Nanobody edits against a bacterial DsrE/DsrF-like protein

The target was a bacterial protein of the DsrE/DsrF-like family, and the sequence used may represent a single domain of it.

Target sequence: MIKNKEGKMRKISVLLSFCILFVSACGYDSGNSKNLLIVVTTDDPVTQLMSMVLADRSIKKGATVDMLLCGSAGSLAVKDSAEVFLKPQNTSPQMMLKNLIQQNVNVELCPLYLSNSEKSISNLIDGVSVAKPCRIADKLLNEKTKILSY

Starting nanobody, 126 residues: QVQLQESGGGLVQAGGSLRLSCAASGGIDNLYSLAWFRQAPGKAREFAAGINSVWDKTDYEDSVKGRFTISRDNAKNTMYLQMNSLKPEDTAVYYCAASTLVEMGVKLPPEKYDYWGKGTQVTVSS

In silico complex, binder last:
Amino acid sequence: MIKNKEGKMRKISVLLSFCILFVSACGYDSGNSKNLLIVVTTDDPVTQLMSMVLADRSIKKGATVDMLLCGSAGSLAVKDSAEVFLKPQNTSPQMMLKNLIQQNVNVELCPLYLSNSEKSISNLIDGVSVAKPCRIADKLLNEKTKILSY
Amino acid sequence: QVQLQESGGGLVQAGGSLRLSCAASGGIDNLYSLAWFRQAPGKAREFAAGINSVWDKTDYEDSVKGRFTISRDNAKNTMYLQMNSLKPEDTAVYYCAASTLVEMGVKLPPEKYDYWGKGTQVTVSS
């Protein structure tokens, strides 16, 4: 931001104007669309937890984060699933997932997990909804959405 | 806790139209199977039309196909049944039904639905 005007900054102002024009011509739009979809499919707890950490860090950088749990990762959404506690803070992926829900991350479970189990939405931790494939496809095709798959 | 309330029933001449509404207290987004059932006098309750909102599929009983259209409006938490070209055989009590279970099909038997409205009478005169 070059709103501060000092006479000794004419050289810098010319360079900044030139750099600003050059940056504008390069079309930096990638940093303004902060929608992140994280698809978690793995049953590896360390990898699952890292996906949660990246979600948390992305929220703190102003992103809107959606998280989709599919396949083996679907058990993260189920109450009373076995948890693996990880160093250094002795936290589990599900504990972190619950924290992300409290931070307004939209967490959805792939419907095929439920259709292939005897579980219903009442078996899910609070704040998890069932994904609708058409809506997920819309997110995947949205040019403003970055996609990360684990 | 979900409660379903039907409206829009009444008396109509054959060939006419009615639009039934089903308002869902507590919201419609987590009601993954939605349906209209109907029960004619002396008959069992039968499926008329349904939505599987997970897979975006609709289906209809053969006798109403092409005449009835099921739809929903998530902003209003309401499901609709547009009934056109009504026949005296469509005379029945119409019930909206919903389930939070994730099913693969659309036409489900009545025991699969957890929530039911009290019903609205549709009478089609000749």
């Amino acid at each position: 931001m070059i709103k501060n005007k000092e006479g000794k900054m004419r050289k810098i102002s010319v360079l900044l104007s030139f750099c600003i024009l050059f940056v504008s011509a390069c079309g930096y739009d990638s940093g303004n669309s902060k929608n992140l979809l994280i698809v978690v499919t793995t049953d590896d707890p360390v990898t699952q937890l890292m996906s949660m950490v990246l979600a948390d860090r992305s929220i703190k950088k102003g992103a809107t984060v959606d998280m989709l749990l599919c396949g083996s990762a679907g058990s993260l959404a189920v109450k009373d699933s076995a948890e693996v506690f990880l160093k250094p803070q002795n936290t589990s992926p599900q504990m972190m997932l619950k924290n992300l829900i409290q931070q307004n991350v939209n967490v959805e479970l792939c419907p095929l997990y439920l259709s292939n189990s005897e579980k219903s939405i009442s078996n899910l931790i609070d704040g998890v909804s069932v994904a609708k494939p058409c809506r997920i496809a819309d997110k995947l095709l949205n040019e403003k959405t970055k996609i990360l798959s684990y | 806790q979900v409660q379903l309330q039907e409206s829009g029933g009444g008396l109509v001449q054959a060939g006419g139209s009615l639009r039934l509404s089903c308002a869902a207290s507590g919201g419609i987004d987590n009601l993954y199977s939605l349906a209209w059932f109907r029960q004619a006098p002396g008959k069992a309750r039968e499926f008329a039309a349904g939505i599987n909102s997970v897979w975006d599929k609709t289906d209809y009983e053969d006798s109403v196909k092409g005449r009835f259209t099921i739809s929903r409006d998530n902003a209003k938490n309401t499901m609709y049944l547009q009934m056109n070209s009504l026949k005296p055989e469509d005379t029945a009590v119409y019930y909206c039904a919903a389930s939070t279970l994730v099913e693969m099909g659309v036409k489900l038997p009545p025991e699969k639905y957890d929530y039911w409205g009290k019903g609205t009478q549709v009478t089609v005169s000749s």

The site on the target comprised Pro111, Leu112, Leu114, Ser115, Ile121, Ser122, Pro133, Cys134 and Arg135 in helices, with Ser120, Val130, Ala131 and Lys132 in loops. Residues are numbered sequentially along each chain, not by an antibody scheme.

All structures and binding outcomes were computed predictions, not measurements. Each variant was built on the best design so far, called the incumbent, and compared with it. The first incumbent, the starting nanobody, could not be placed reliably on the target.

Variant 1. If the binder carried p.Asp29Phe/p.Asn30Thr/p.Asp56Phe, it was predicted to bind worse. Aromatic rings replaced an acid in each of the binding loops CDR1 and CDR2, and position 30 became branched. Neither design had a dependable pose, so contacts could not explain the decline.

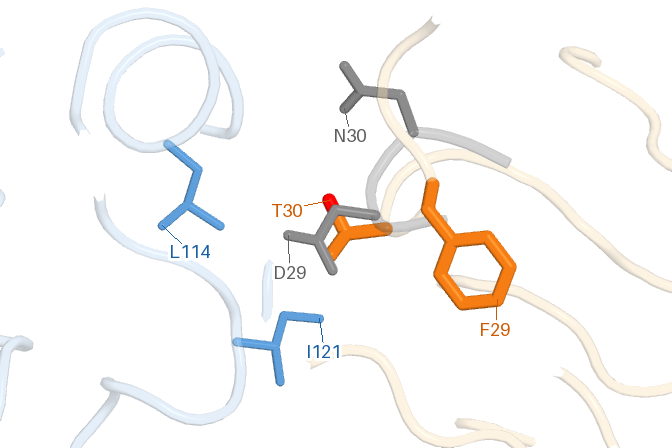
Edits p.Asn30Thr/p.Asp29Phe near target Leu114 and Ile121, with the old binder laid onto the new pose, old side chains gray, new ones orange and target residues blue. Dashes in these pictures mark polar contacts in a single prediction; the text counts only contacts that most of the models share.

Variant 2. In the p.Asn30Ser/p.Asp56Leu variant, the binder's modelled hold was weaker. A smaller polar residue in CDR1 and an aliphatic one in place of the CDR2 acid left the placement unresolved, with no contacts to interpret.

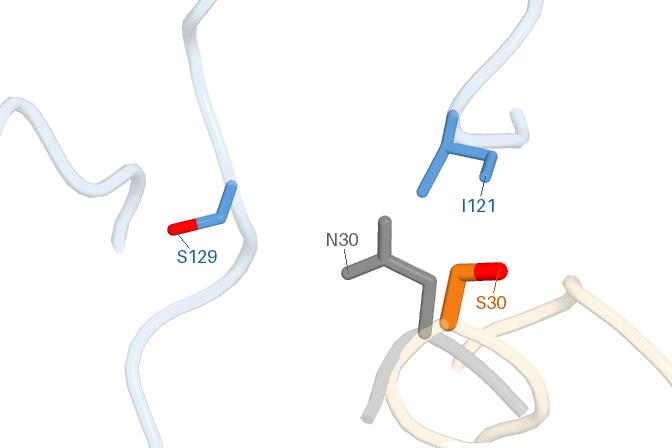
Edit p.Asn30Ser with target Ile121 and Ser129.

Variant 3. Given p.Asn30Tyr/p.Tyr32Thr, the model expected diminished binding. The pair effectively moved a tyrosine along CDR1, and the binder's position remained uncertain.

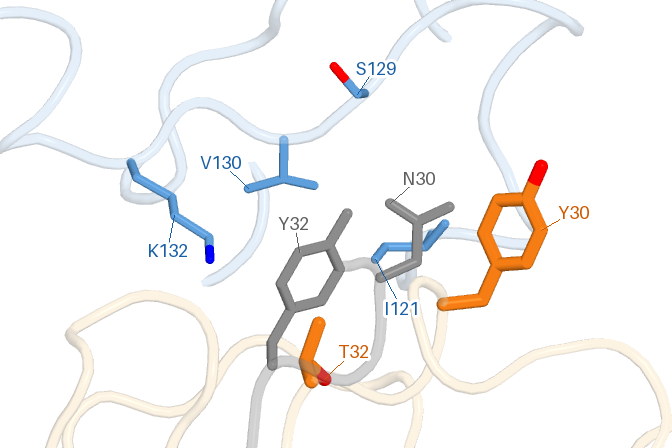
Edits p.Tyr32Thr/p.Asn30Tyr with target Ile121, Ser129, Val130 and Lys132.

Variant 4. When p.Asn30Tyr/p.Thr100Asp was made, the binder was predicted to bind worse. Adding a ring to CDR1 and a negative charge to CDR3 again yielded no trustworthy complex.

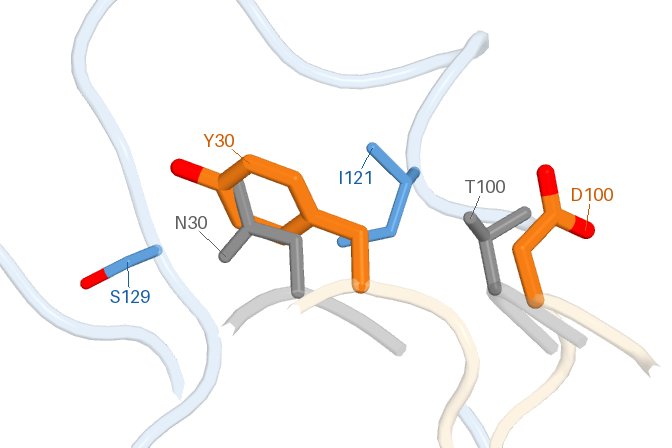
Edits p.Asn30Tyr/p.Thr100Asp with target Ile121 and Ser129.

Variant 5. In the p.Leu101Phe/p.Val102Leu variant, the computed hold was weaker. Both edits enlarged hydrophobic side chains in CDR3 without settling the pose. The starting nanobody remained the incumbent.

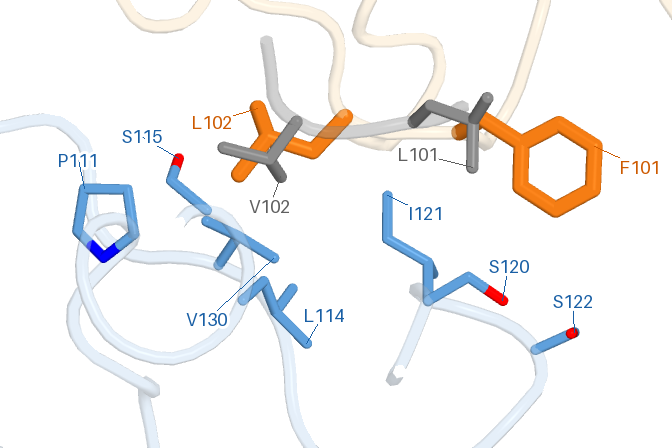
Edits p.Val102Leu/p.Leu101Phe with target residues including Pro111, Leu114, Ser115 and Ile121.

Variant 6. Given p.Tyr32Phe/p.Leu101Arg, the model expected improved binding. The binder now took up a definite position, with Phe32 in CDR1 resting against target Ile121 and Val130. Phenylalanine is tyrosine without its hydroxyl, which plausibly suited these nonpolar neighbours. Arg101 in CDR3 made no consistent contact with the target, but it could have acted indirectly, so neither edit could be credited alone. Both were carried forward.

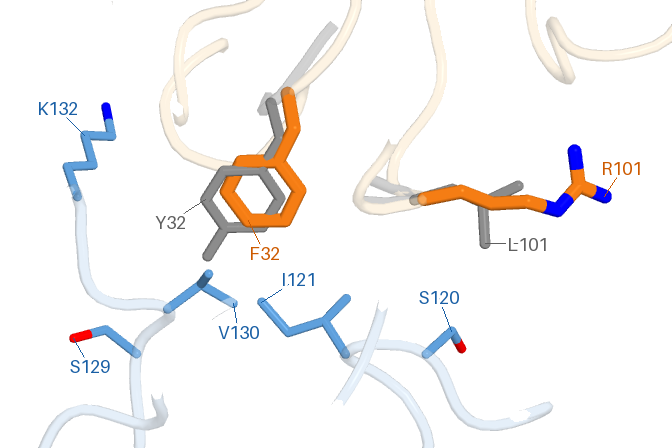
Edits p.Tyr32Phe/p.Leu101Arg with target Ser120, Ile121, Ser129, Val130 and Lys132.

Variant 7. If the binder carried p.Phe32Gly/p.Val102Ala, it was predicted to bind far worse. In the incumbent, Phe32 met target Ile121 and Val130, while Val102 in CDR3 nestled against target Pro111, Leu114 and Ser115. Trimming both left no reliable pose, perhaps because nonpolar surface was removed from two loops with nothing added in return.

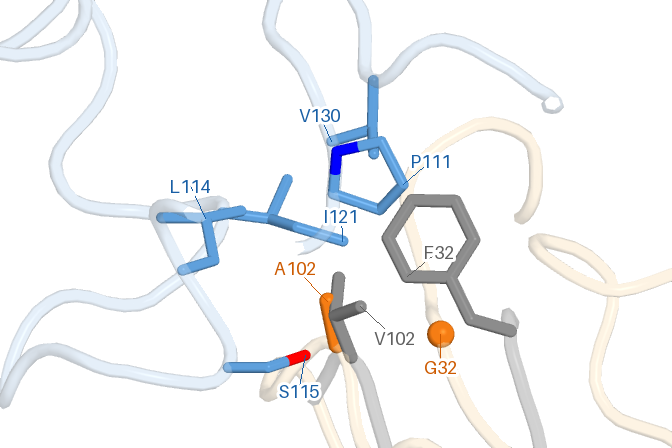
Edits p.Val102Ala/p.Phe32Gly with target Pro111, Leu114, Ser115, Ile121 and Val130.

Variant 8. In the p.Phe32Ile/p.Ser53Gln variant, the predicted hold was much weaker. A branched side chain replaced the ring that lay on target Ile121 and Val130, and a longer amide replaced the CDR2 serine that grazed target Lys132. The binder could no longer be placed with confidence. Keeping position 32 hydrophobic was therefore insufficient in this pair, though either edit could have done the harm.

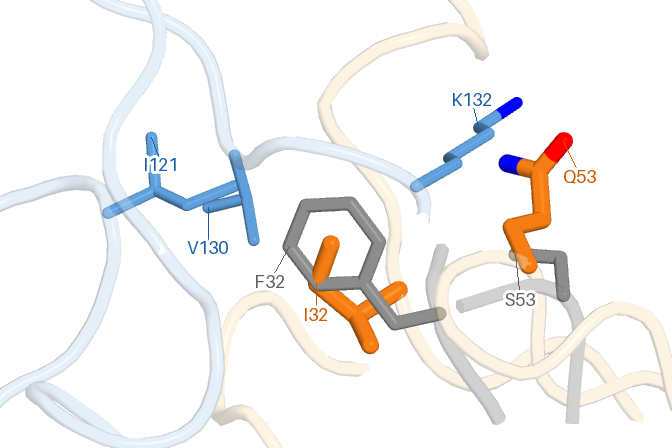
Edits p.Phe32Ile/p.Ser53Gln with target Ile121, Val130 and Lys132.

Variant 9. Given p.Phe32Tyr/p.Trp55Arg, the model expected greatly diminished binding. Binder Trp55 in CDR2 had covered target Pro111, Leu112 and Pro133, a nonpolar surface that probably suited a broad ring better than a charged, flexible arginine. The hydroxyl also returned to position 32, which had faced target Ile121 and Val130. The defined pose was lost, and the two effects could not be separated.

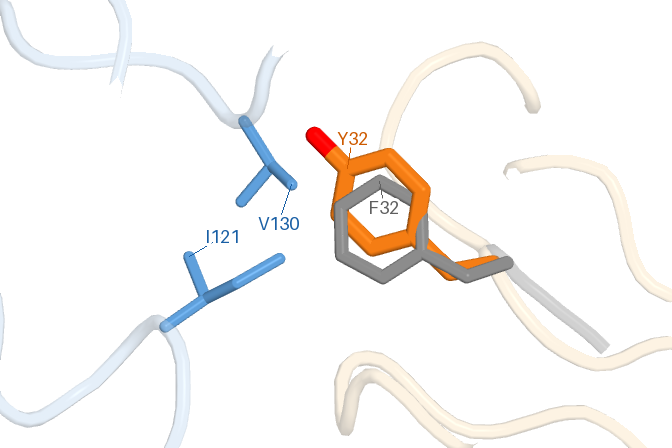
Edit p.Phe32Tyr with target Ile121 and Val130.

Variant 10. When p.Trp55Ser/p.Thr100Asn was made, the binder was predicted to bind worse. Ser55 kept none of the tryptophan's packing against target Pro111, Leu112 and Pro133, while Asn100 in CDR3 only brushed target Ile121, as threonine had. The missing ring seemed the likelier cause, although that edit was not tested alone.

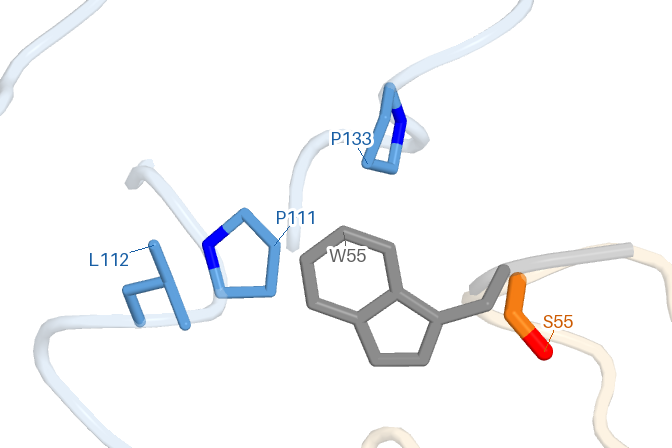
Edit p.Trp55Ser with target Pro111, Leu112 and Pro133.

Variant 11. In the p.Val54Ile/p.Asp56Glu variant, the modelled hold was stronger. Each edit added one carbon to a CDR2 side chain while preserving its character. Ile54 kept the valine's contact with target Pro111 and also reached Val130. Where Asp56 had merely grazed target Cys134, Glu56 formed a salt bridge, a close pairing of opposite charges, with target Arg135. The extra reach apparently outweighed binder Trp55 losing its packing against target Pro111. Both edits joined the incumbent.

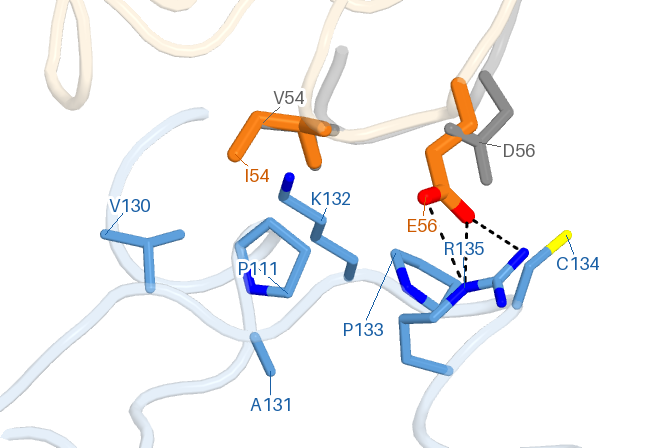
Edits p.Val54Ile/p.Asp56Glu with target residues including Pro111, Val130, Cys134 and Arg135.

Variant 12. Given p.Thr100Tyr/p.Arg101Leu, the model expected diminished binding. Tyr100 leaned on target Ser120, replacing the threonine's faint contact with Ile121. Leu101 skimmed the same serine, whereas arginine had lacked a regular partner. Meanwhile, binder Val102 lost its packing against target Ser115. A small polar serine may have offered these side chains too little to offset that loss, and neither edit was kept.

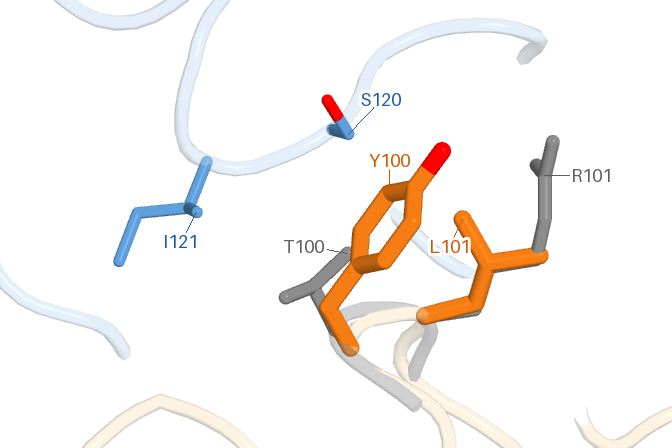
Edits p.Thr100Tyr/p.Arg101Leu with target Ser120 and Ile121.

Variant 13. If the binder carried p.Ile54Leu/p.Glu56Asp, it was predicted to bind far worse. Leu54 lay against target Lys132 instead of Pro111 and Val130. The shorter Asp56 gave up the salt bridge to target Arg135 and only grazed Cys134. Binder framework residue Arg72 also came near target Lys132, bringing positive charges together. Although both edits were conservative, branching and length appeared to determine which partners were within reach.

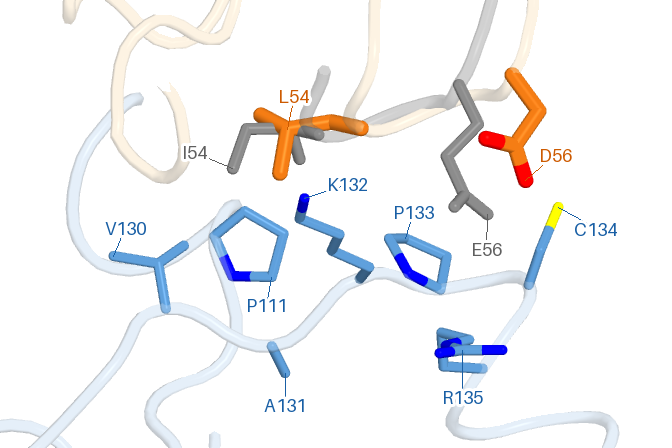
Edits p.Ile54Leu/p.Glu56Asp with target residues including Pro111, Val130, Lys132, Cys134 and Arg135.

Variant 14. In the p.Asn30Tyr/p.Phe32Ile variant, the computed hold was weaker. Tyr30 rested on target Ile121 just as asparagine had, gaining no new partner. Ile32 scarcely reached target Ile121 and lost Val130, which suggested that the shorter, branched side chain was a poor substitute for the ring in this setting.

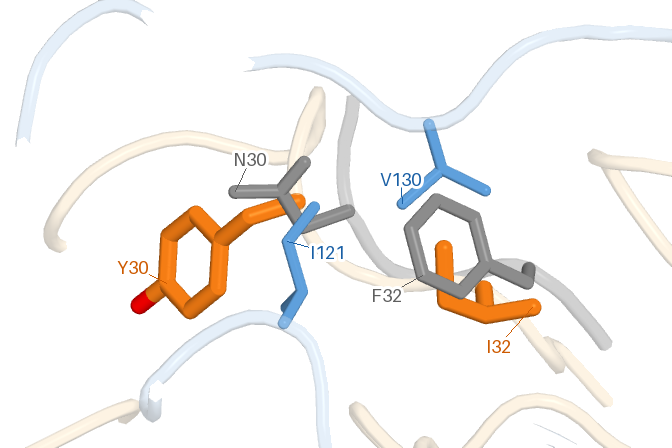
Edits p.Phe32Ile/p.Asn30Tyr with target Ile121 and Val130.

Variant 15. Given p.Ser53Asp/p.Ile54Leu, the model expected diminished binding. Asp53 turned the serine's slight contact with target Lys132 into a salt bridge. However, Leu54 traded firm packing against target Pro111 and Val130 for glancing contacts with those residues, Ala131, Lys132 and Pro133. Binder Trp55 and Met104 also both lost their packing against target Leu112. The new charge pair apparently could not repay the looser nonpolar fit, and variant 11 remained the incumbent.

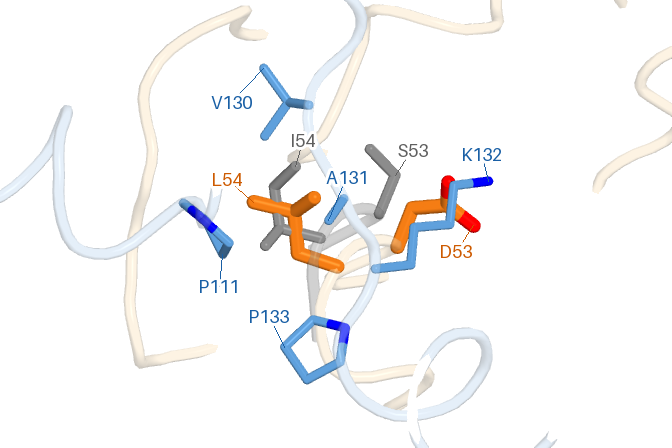
Edits p.Ile54Leu/p.Ser53Asp with target Pro111, Val130, Ala131, Lys132 and Pro133.

Variant 16. When p.Phe32Gly/p.Ser53Val/p.Thr100Tyr was made, the binder was predicted to bind better. Gly32 surrendered the ring's packing against target Ile121 and Val130, keeping only a trace of contact with Ile121. Tyr100 now lay against Ile121, which threonine had only brushed, and their backbones formed a hydrogen bond. Val53, like serine, hardly met target Lys132. Elsewhere, binder Asp29 gained a salt bridge to that lysine and binder Val102 reached target Ile121. Against these gains, binder Trp55 lost its packing with target Leu112, and binder Arg72 approached the like-charged Lys132. Gly32 and Tyr100 had each appeared in a losing variant, so removing one ring may have made room for the other, though a role for Val53 could not be excluded. All three edits were kept.

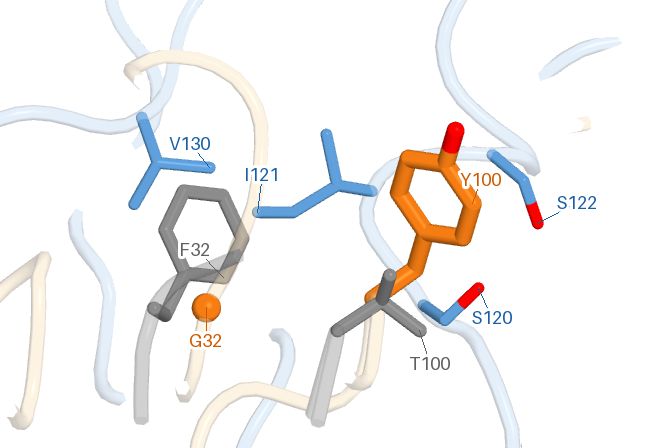
Edits p.Thr100Tyr/p.Phe32Gly with target Ser120, Ile121, Ser122 and Val130.

Variant 16 was the best design overall, with a confidently modelled interface and far better predicted binding than the start. Its net edits were p.Tyr32Gly/p.Ser53Val/p.Val54Ile/p.Asp56Glu/p.Thr100Tyr/p.Leu101Arg.

Final sequence: QVQLQESGGGLVQAGGSLRLSCAASGGIDNLGSLAWFRQAPGKAREFAAGINVIWEKTDYEDSVKGRFTISRDNAKNTMYLQMNSLKPEDTAVYYCAASYRVEMGVKLPPEKYDYWGKGTQVTVSS

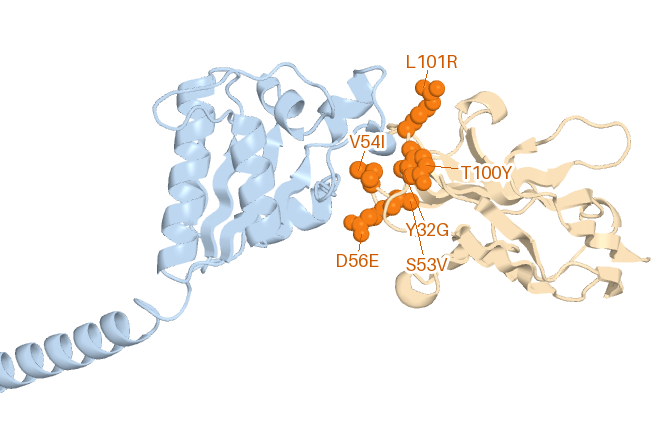
The whole final complex, with the target pale blue, the binder pale orange and side chains that differ from the start as orange spheres.

The predictions favored a binder that covered the target's nonpolar residues and placed acids within reach of its basic ones. In CDR2, that meant a branched Ile54 on target Pro111 and Val130, an aromatic Trp55 on Pro133, and a Glu56 long enough to pair with Arg135. In CDR3, it meant a compact Val102 against target Pro111, Leu114, Ser115 and Ile121, and a nonpolar Met104 on Leu112. The favored designs also set a ring against target Ile121, supplied either by Phe32 or, in the best, by Tyr100 with its backbone hydrogen bond, accompanied by Gly32 and Val53. There, binder Asp29 paired with target Lys132, perhaps offsetting the nearby binder Arg72.

The predictions disfavored variants with leucine at binder position 54, a small or charged residue at 55, a return to aspartate at 56, isoleucine at 32, or a salt bridge gained at the expense of packing. They also disfavored shrinking positions 32 and 102 together. Because every variant combined edits, these preferences applied most securely to the combinations in which they arose.